# Exploring a nanobody's interface with a cofactor biosynthesis protein

The target was a dinitrogenase iron-molybdenum cofactor biosynthesis protein, or possibly one domain of it. The nanobody's site lay along an exposed beta strand and took in neighboring strands, loops and the end of a helix.

Target sequence: MKKIAVSVDTDEGLKSPVSQHFGRCPYYVVVEVEADKIVANTVHKNPYAGSHQSGVMPEFIRSLGADVIISGGMGPRAIGFFQQLGIEPQTGVTGTVEEVVRRYIAGEAGGASPCGHSR

Starting nanobody sequence: DVQLVESGGGLVHPGGSLRLSCAASGRTSSLKLTGWFRQAPGKDREFVAAITKDGDSRYYADSVQGRFTISRDNDKNSVYLQMNSLKPEDTAVYYCAARLELDYRDYRTNWDYWGRGTQVTVSS

Folding the sequences together gives this model.
Amino acid sequence: MKKIAVSVDTDEGLKSPVSQHFGRCPYYVVVEVEADKIVANTVHKNPYAGSHQSGVMPEFIRSLGADVIISGGMGPRAIGFFQQLGIEPQTGVTGTVEEVVRRYIAGEAGGASPCGHSR
Amino acid sequence: DVQLVESGGGLVHPGGSLRLSCAASGRTSSLKLTGWFRQAPGKDREFVAAITKDGDSRYYADSVQGRFTISRDNDKNSVYLQMNSLKPEDTAVYYCAARLELDYRDYRTNWDYWGRGTQVTVSS
């Protein structure tokens, strides 16, 4: 079982468009994948969408049980926090939750991999 | 103790809709997650949908995604399952269930309270 969290702009589950903003998105969807098949999803309001607290969102994603976090955009501090928490960050994607998750399963998802730049 | 009472089951044609209700009574303040399972004849009981007490998180099995919507009304201690675009495969006894603990990693097992179930039959 792998759990993939996705930042989203609507509360429509697999149909929701991926948000371009990791921390300010209104919702997160957690997609559950087993043997390369989607078996369930959960939709969560972002409790910090109206908050100015920085640094709390990676821990929230961890609390949802996510192994992977996908967003359209994610800053270097967030990427660093996720890596520290053992959560694989993936960024630079567009489309619906279902589309990006299926691409990730197939090995086609874009990445928030350690960049080739100096840290 | 907690009692869960389902209502709203029935017979519908494919493509139809039903709304199930689960009314909770008793010591409901400690419940963290309420939801629905179903069991078709000869099959294992399967998870359908769930919603947290605060309503901020909702869970769906892939087989019902986009067709079923779970909601709740805390003033009435009730949880609802709106079932649209019903298929013969949705035919089952639907059980309301509730959990004292919320575990995002394992929400399919260890449910503490169960209703008696309500029959949903989708037949052409």
């Amino acid at each position: 079982m792998k759990k993939i969290a996705v930042s989203v702009d609507t509360d429509e589950g697999l149909k929701s468009p991926v948000s371009q903003h990791f921390g300010r998105c209104p919702y997160y969807v957690v997609v559950e994948v087993e043997a390369d098949k989607i078996v369930a999803n959960t939709v969560h309001k972002n409790p910090y969408a109206g908050s100015h607290q920085s640094g709390v969102m990676p821990e929230f994603i961890r609390s949802l049980g996510a192994d992977v976090i996908i967003s359209g955009g994610m800053g270097p501090r967030a990427i660093g926090f996720f890596q520290q928490l053992g959560i694989e960050p993936q960024t630079g994607v567009t489309g619906t939750v279902e589309e990006v998750v299926r691409r990730y399963i197939a090995g086609e998802a874009g990445g928030a991999s350690p960049c080739g730049h100096s840290r | 103790d907690v009692q869960l009472v389902e209502s709203g089951g029935g017979l519908v044609h494919p493509g139809g809709s039903l709304r199930l209700s689960c009314a909770a009574s008793g010591r409901t303040s400690s419940l963290k997650l309420t939801g629905w399972f179903r069991q078709a004849p000869g099959k294992d009981r399967e998870f359908v949908a769930a919603i947290t007490k605060d309503g901020d998180s909702r869970y769906y099995a892939d087989s019902v995604q986009g067709r079923f919507t779970i909601s709740r009304d805390n003033d009435k201690n009730s949880v609802y399952l709106q079932m649209n675009s019903l298929k013969p495969e949705d035919t089952a006894v639907y059980y309301c269930a509730a959990r004292l603990e919320l575990d995002y990693r394992d929400y399919r097992t260890n449910w503490d309270y169960w209703g008696r179930g309500t029959q949903v039959t989708v037949s052409s």

Residues are numbered sequentially along each chain, not by an antibody scheme. All structures were predicted by computer, and all outcomes were scored at the modelled interface rather than measured.

In the starting design, binder residues D56, R58, Y60 and D62, running from CDR2 into the framework, formed backbone hydrogen bonds with target K45, V43, N41 and V39, much as strands pair in a sheet. CDR3 reached target K3, E32, H44 and the helix end around L64.

## The paired strand and the CDR3 loop

Trial 1 made the edits R58H+Y107K. The arginine had formed a salt bridge with target D11 and a hydrogen bond to its backbone, while the tyrosine had lain against target E32 and hydrogen-bonded to it. The variant scored below the starting design. It could not be placed reliably on the target, so there was no telling whether the lysine paired with that glutamate.

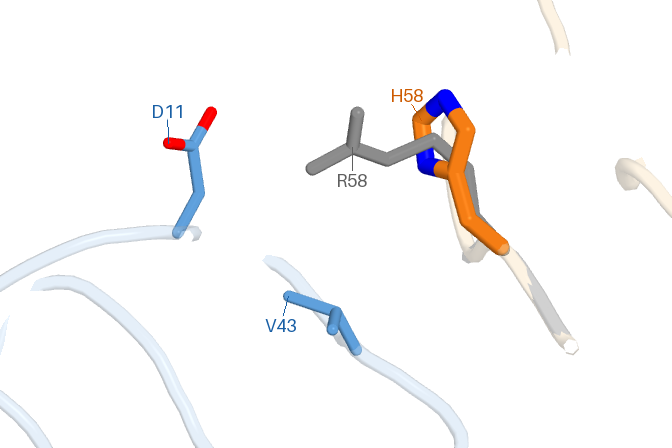
R58H near target D11 and V43, overlaid on the earlier pose, with the old side chain gray, the new one orange and target residues blue. Only one of the repeated predictions is pictured each time, with dashes for its possible hydrogen bonds; the discussion ignores those that don't recur across predictions.

Trial 2 combined D56Y+R105W. Binder D56 had rested against target K45, and binder R105 had touched target G65 while its backbone hydrogen-bonded to target K3. The pair was predicted to be deleterious. Its binding geometry was uncertain, though two bulky rings may have been hard to accommodate in place of charged side chains.

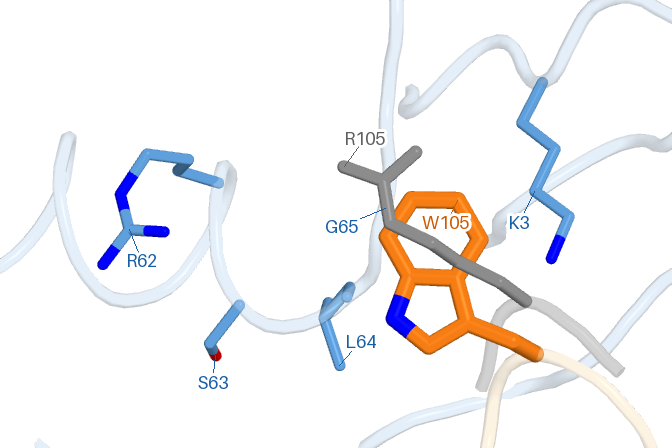
R105W near target K3 and R62 through G65.

In trial 3, S57Y+Y107P replaced two hydrogen-bonding residues, the serine at target H44 and the tyrosine at target E32. This design scored below the start, and no dependable pose emerged. Proline lacks a hydroxyl and restricts the backbone, while tyrosine needs much more room than serine, so either edit could have been responsible.

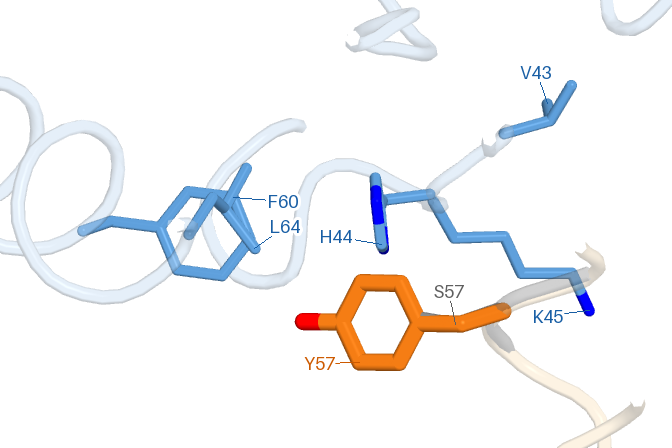
S57Y overlaid on the earlier pose, near target H44, F60 and L64.

Trial 4 tested S57V+R58Y, at neighbors that had made polar contacts with target H44 and D11, respectively. The edits were predicted to be deleterious, and the starting design was retained. With the complex unresolved, loss of the serine hydroxyl or the arginine charge was only a possible explanation.

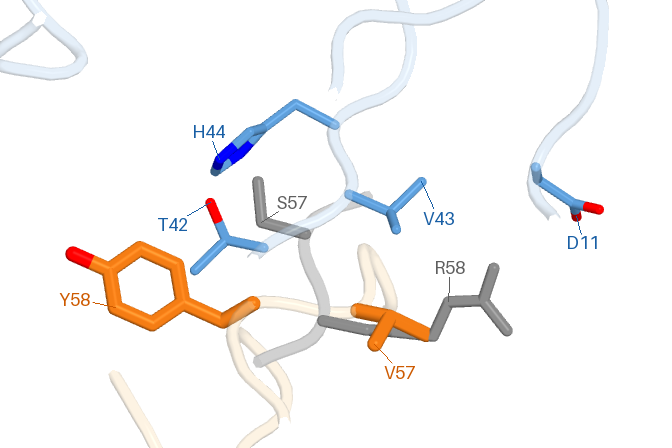
S57V+R58Y overlaid on the earlier pose, near target D11, V43 and H44.

Trial 5 introduced R58W+R105K, replacing the arginine paired with target D11 and the arginine beside target K3 and G65. The combination was predicted to be beneficial and became the best design so far. Binder W58 gave up the salt bridge but lay against target D11 and V43, keeping the backbone bond to V43. Binder K105 kept its predecessor's contacts, although it sat near the like charge of target R62. The broad tryptophan ring may have repaid the lost ion pair, but neither edit was tested alone.

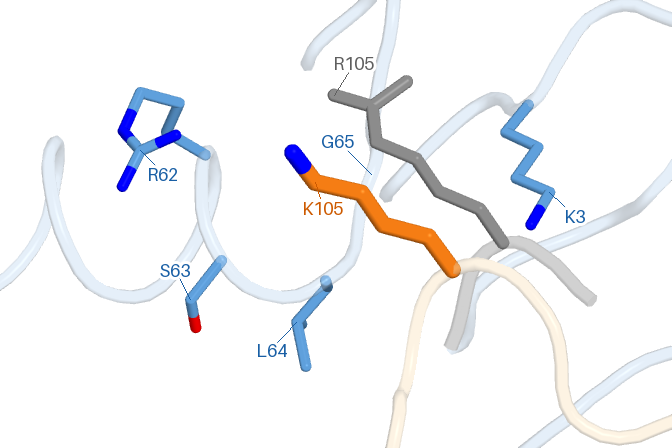
R105K near target K3, R62 and G65.

## CDR2 beside target K45, H44 and D11

Trial 6 added D56E+S57D to that design. There, binder D56 had a salt bridge to target K45 as well as its backbone bond, and binder S57 still met target H44. The variant scored far below the best design so far and had no trustworthy placement. A longer acid may have disturbed the ion pair, or a second acid may have been costly to shield from water.

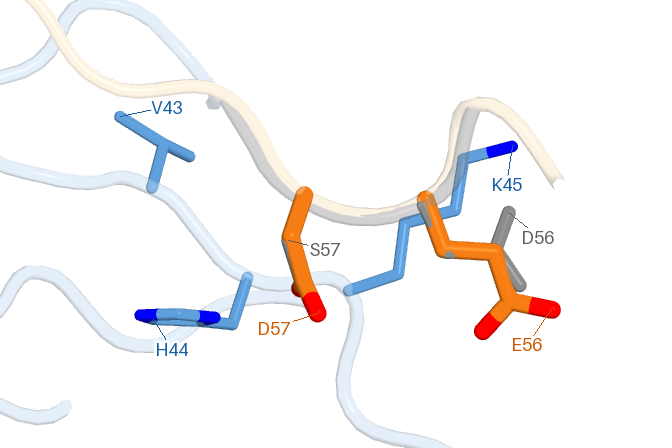
D56E+S57D overlaid on the earlier pose, near target V43, H44 and K45.

Trial 7 paired T52S+W58K. The threonine had made no consistent target contact, whereas the tryptophan had covered target D11 and V43. The prediction was strongly deleterious. Although lysine could in principle pair with aspartate, no reliable structure supported that, and losing the ring's surface was a plausible cost.

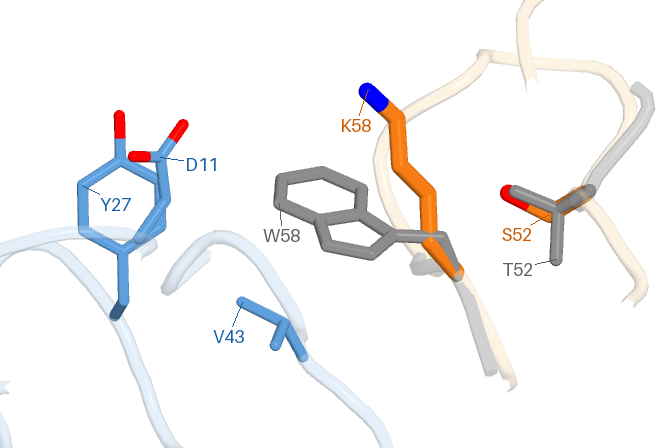
T52S+W58K with target D11, Y27 and V43.

## Where the loops meet at target T42 and H44

Trial 8 changed two tyrosines through Y59L+Y104F. Binder Y59 had touched target T42 and H44, and binder Y104 had touched target H44 and L64. The result scored far above the best design so far, and both edits were carried forward.

Binder L59 now touched only target T42. Binder F104 settled against target T42 and H44 and gained a backbone hydrogen bond to target K3, while binder Y107 lost a contact with target T42. The smaller leucine may have made room for the phenyl ring to sit on the strand, which would make the gain a joint effect.

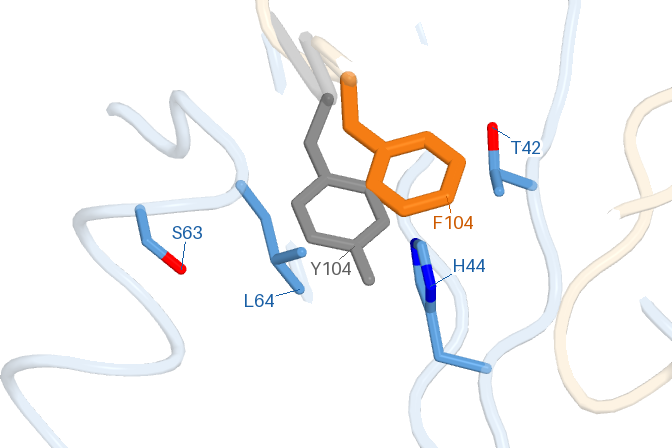
Y104F near target T42, H44, S63 and L64.

## Across the site from target D11 to E32

Trial 9 tested W58F+R108H, altering the ring over target D11 and V43 and an arginine that had formed a salt bridge with target E32. It was predicted to be strongly deleterious. Binder F58 kept the same partners, but binder H108 offered the glutamate only a hydrogen bond, and binder Y107 replaced F104 against target T42. The lost ion pair, the smaller ring or both could have accounted for the drop.

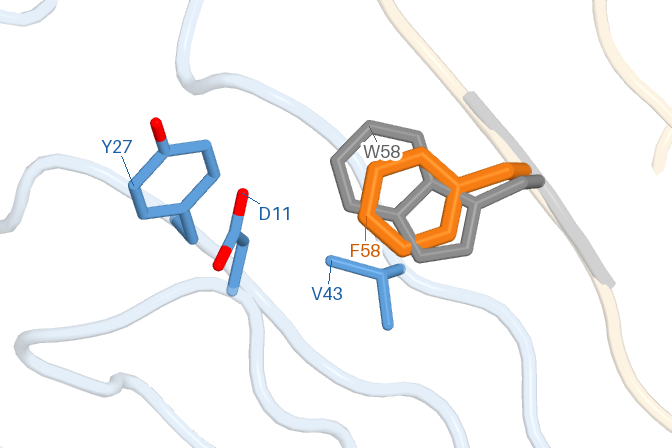
W58F near target D11, Y27 and V43.

In trial 10, W58R+K105R restored two original arginines. The tryptophan had contacted target D11 and V43, and the lysine had contacted target K3, S63 and G65, close to R62. The variant scored below the best design so far. The salt bridge to target D11 returned and the like-charge contact disappeared, yet binder F104 again ceded target T42 to binder Y107. As in trial 5, packing seemed to count for more than the better charge pairing.

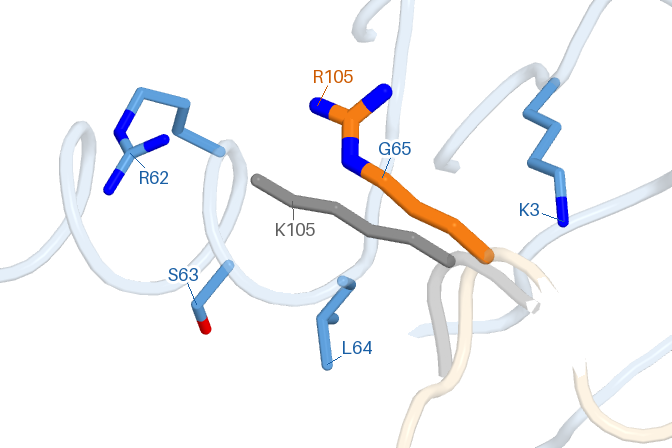
K105R near target K3, R62, S63 and G65.

Trial 11 made the single edit L59I, at a leucine that had leaned on target T42. It was predicted to be beneficial and was carried forward. Isoleucine touched the same residue, so the contacts did not explain the gain. Its branch near the backbone tends to favor an extended strand, which may have steadied the pairing with the target.

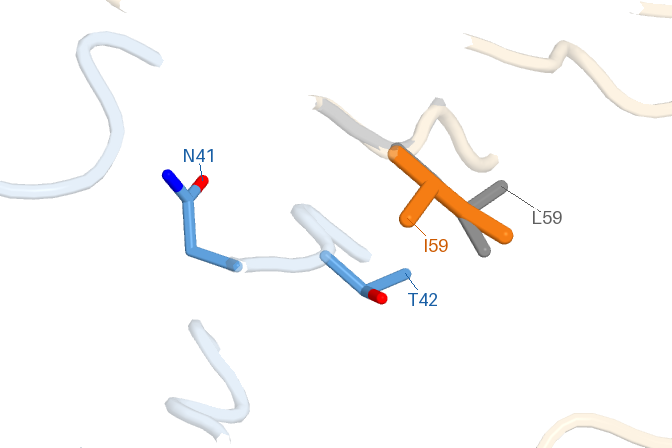
L59I near target N41 and T42.

Trial 12 combined W58F+Y107K, changing the tryptophan over target D11 and V43 and the tyrosine hydrogen-bonded to target E32. The design scored far below the best so far, and its position on the target was uncertain. As in trial 1, a pair that included lysine at 107 lost ground. A flexible charge may be a poor substitute for a ring and hydroxyl, although position 58 changed both times.

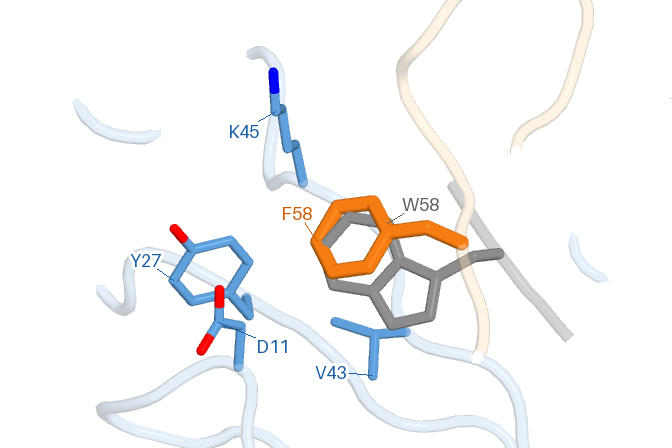
W58F near target D11, Y27, V43 and K45.

Trial 13 introduced I59Y+F104N. Both old residues had touched target T42, and the phenylalanine had also covered target H44 and bonded through its backbone to target K3. A large deleterious effect was predicted. Binder Y59 again spanned target T42 and H44, while binder N104 kept the backbone bond but lay against target L64. New contacts of binder W58 with target Y27 and binder Y107 with target T42 did not compensate. The arrangement resembled that before trial 8, supporting the idea that positions 59 and 104 shared one patch.

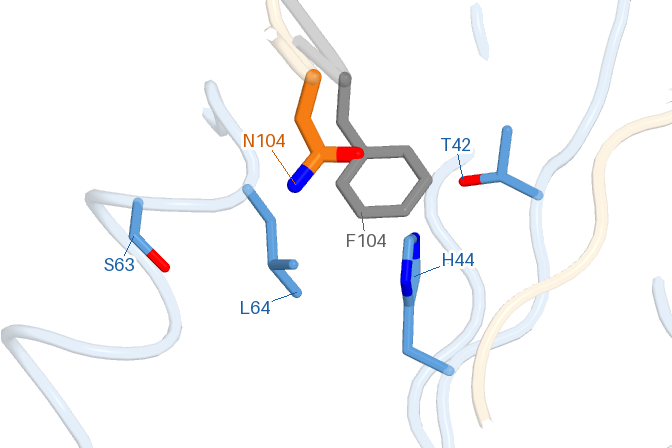
F104N near target T42, H44, S63 and L64.

## CDR3 near target K3 and E32, and the CDR2 strand

Trial 14 tested D106Y, at an aspartate that had only grazed target K3. The edit was predicted to be neutral and was not kept. The tyrosine found no lasting partner, suggesting that this position lay outside the working interface. Binder K105 no longer sat close to target R62, with no evident benefit.

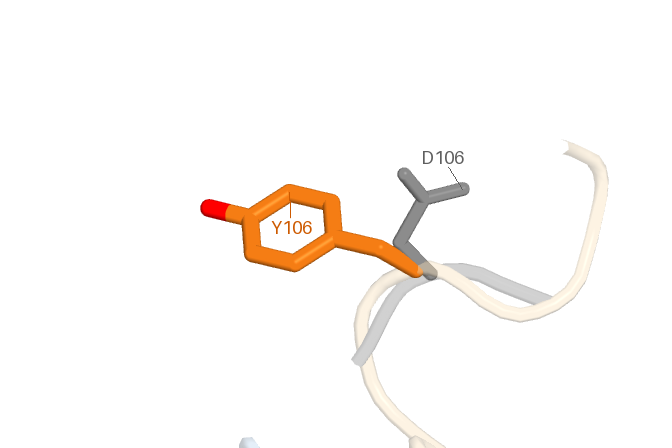
D106Y, with no target residue close enough to be drawn.

Trial 15 made S57H+R108V, replacing the serine bonded to target H44 and the arginine paired with target E32. It scored far below the best design so far. The histidine preserved the serine's contacts, but the valine made no steady target contact, and binder F104 lost target T42. Together with trial 9, this pointed to the salt bridge as important, though neither trial isolated it.

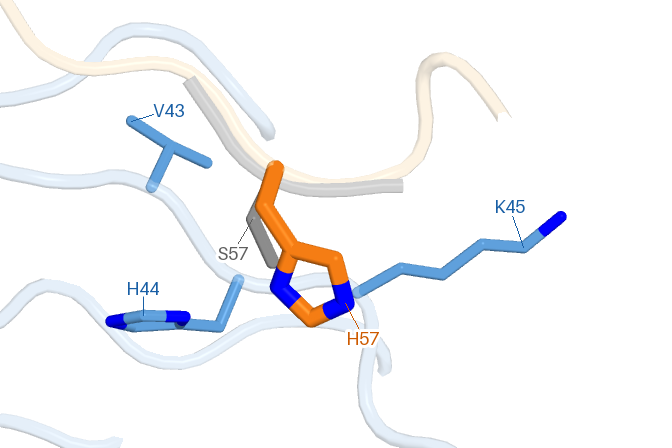
S57H near target V43, H44 and K45.

In trial 16, S57Y+Y107R changed the serine at target H44 and the tyrosine at target E32. The pair was predicted to be strongly deleterious and yielded no reliable complex. Crowding at 57 or loss of the ring at 107 might have been responsible, as in trial 3.

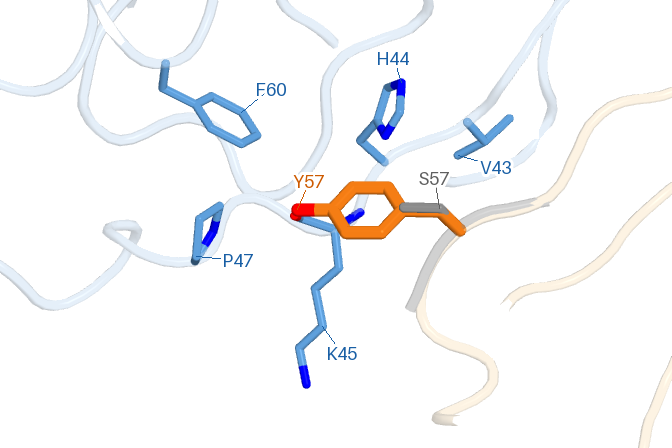
S57Y overlaid on the earlier pose, near target H44, K45, P47 and F60.

Trial 17 tested D106Q, again at the aspartate that had brushed target K3. It scored about level with the best design so far, and aspartate was retained. Glutamine made the same marginal contact, suggesting that the negative charge here contributed little.

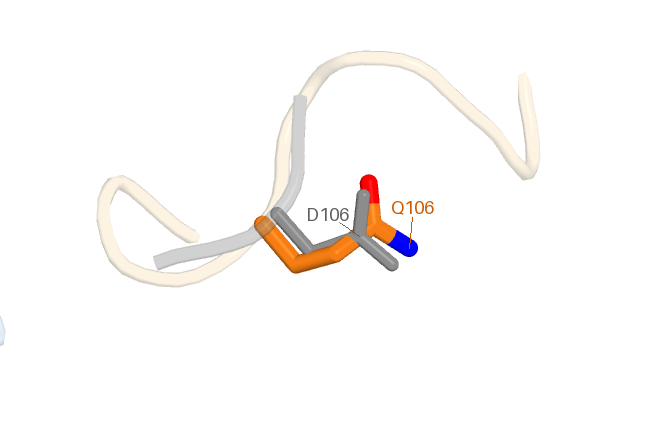
D106Q, with no target residue near enough to show.

Trial 18 combined W58F+F104E. The tryptophan had rested on target D11 and V43, and the phenylalanine on target T42 and H44. The variant scored far below the best design so far. Binder F58 kept the same contacts, but binder E104 lost the backbone bond to target K3 and only skimmed target K3, H44 and L64. A carboxylate that favors water probably suited this patch poorly, although the smaller ring at 58 may also have contributed.

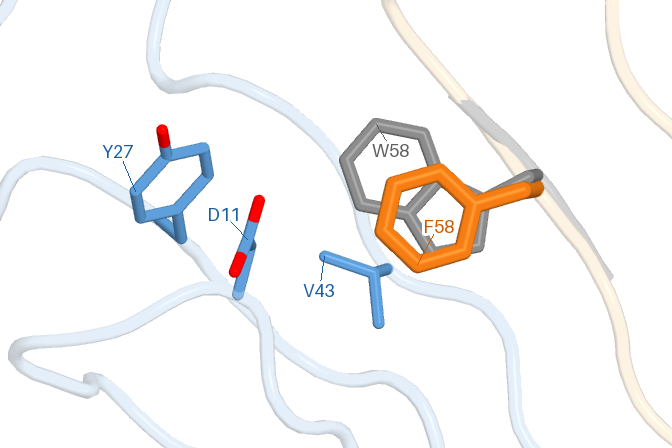
W58F beside target D11, Y27 and V43.

## The interface as a whole

The overall best was the design from trial 11, carrying R58W+Y59I+Y104F+R105K. It scored far above the start, and its interface was predicted with confidence.

Final nanobody sequence: DVQLVESGGGLVHPGGSLRLSCAASGRTSSLKLTGWFRQAPGKDREFVAAITKDGDSWIYADSVQGRFTISRDNDKNSVYLQMNSLKPEDTAVYYCAARLELDFKDYRTNWDYWGRGTQVTVSS

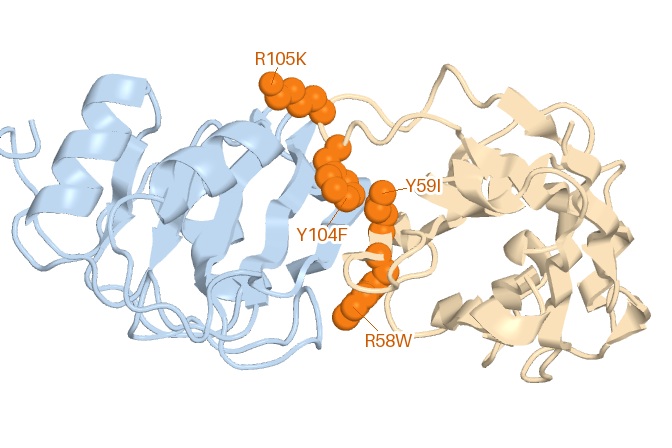
The whole final complex, with the target pale blue, the binder pale orange and side chains that differ from the start as orange spheres.

The predictions favored a binder that kept the backbone pairing of positions 56, 58, 60 and 62 with the target strand and laid nonpolar surface over it. That meant tryptophan at 58 against target D11 and V43, isoleucine at 59 against target T42, and phenylalanine at 104 across target T42 and H44. Lysine at 105 was favored together with the tryptophan. Of these preferences, only isoleucine over leucine was shown by a single edit.

Around that center, the favored designs retained binder D56 at target K45, the small hydroxyl of binder S57 at target H44, and both the tyrosine at 107 and the arginine at 108 on target E32. Binder position 106 tolerated both substitutions without gain. Judging from paired edits, the predictions argued against a smaller ring at 58, a polar or acidic replacement for the ring at 104, larger side chains at 57, and giving up either partner of target E32, even for a new positive charge at 107.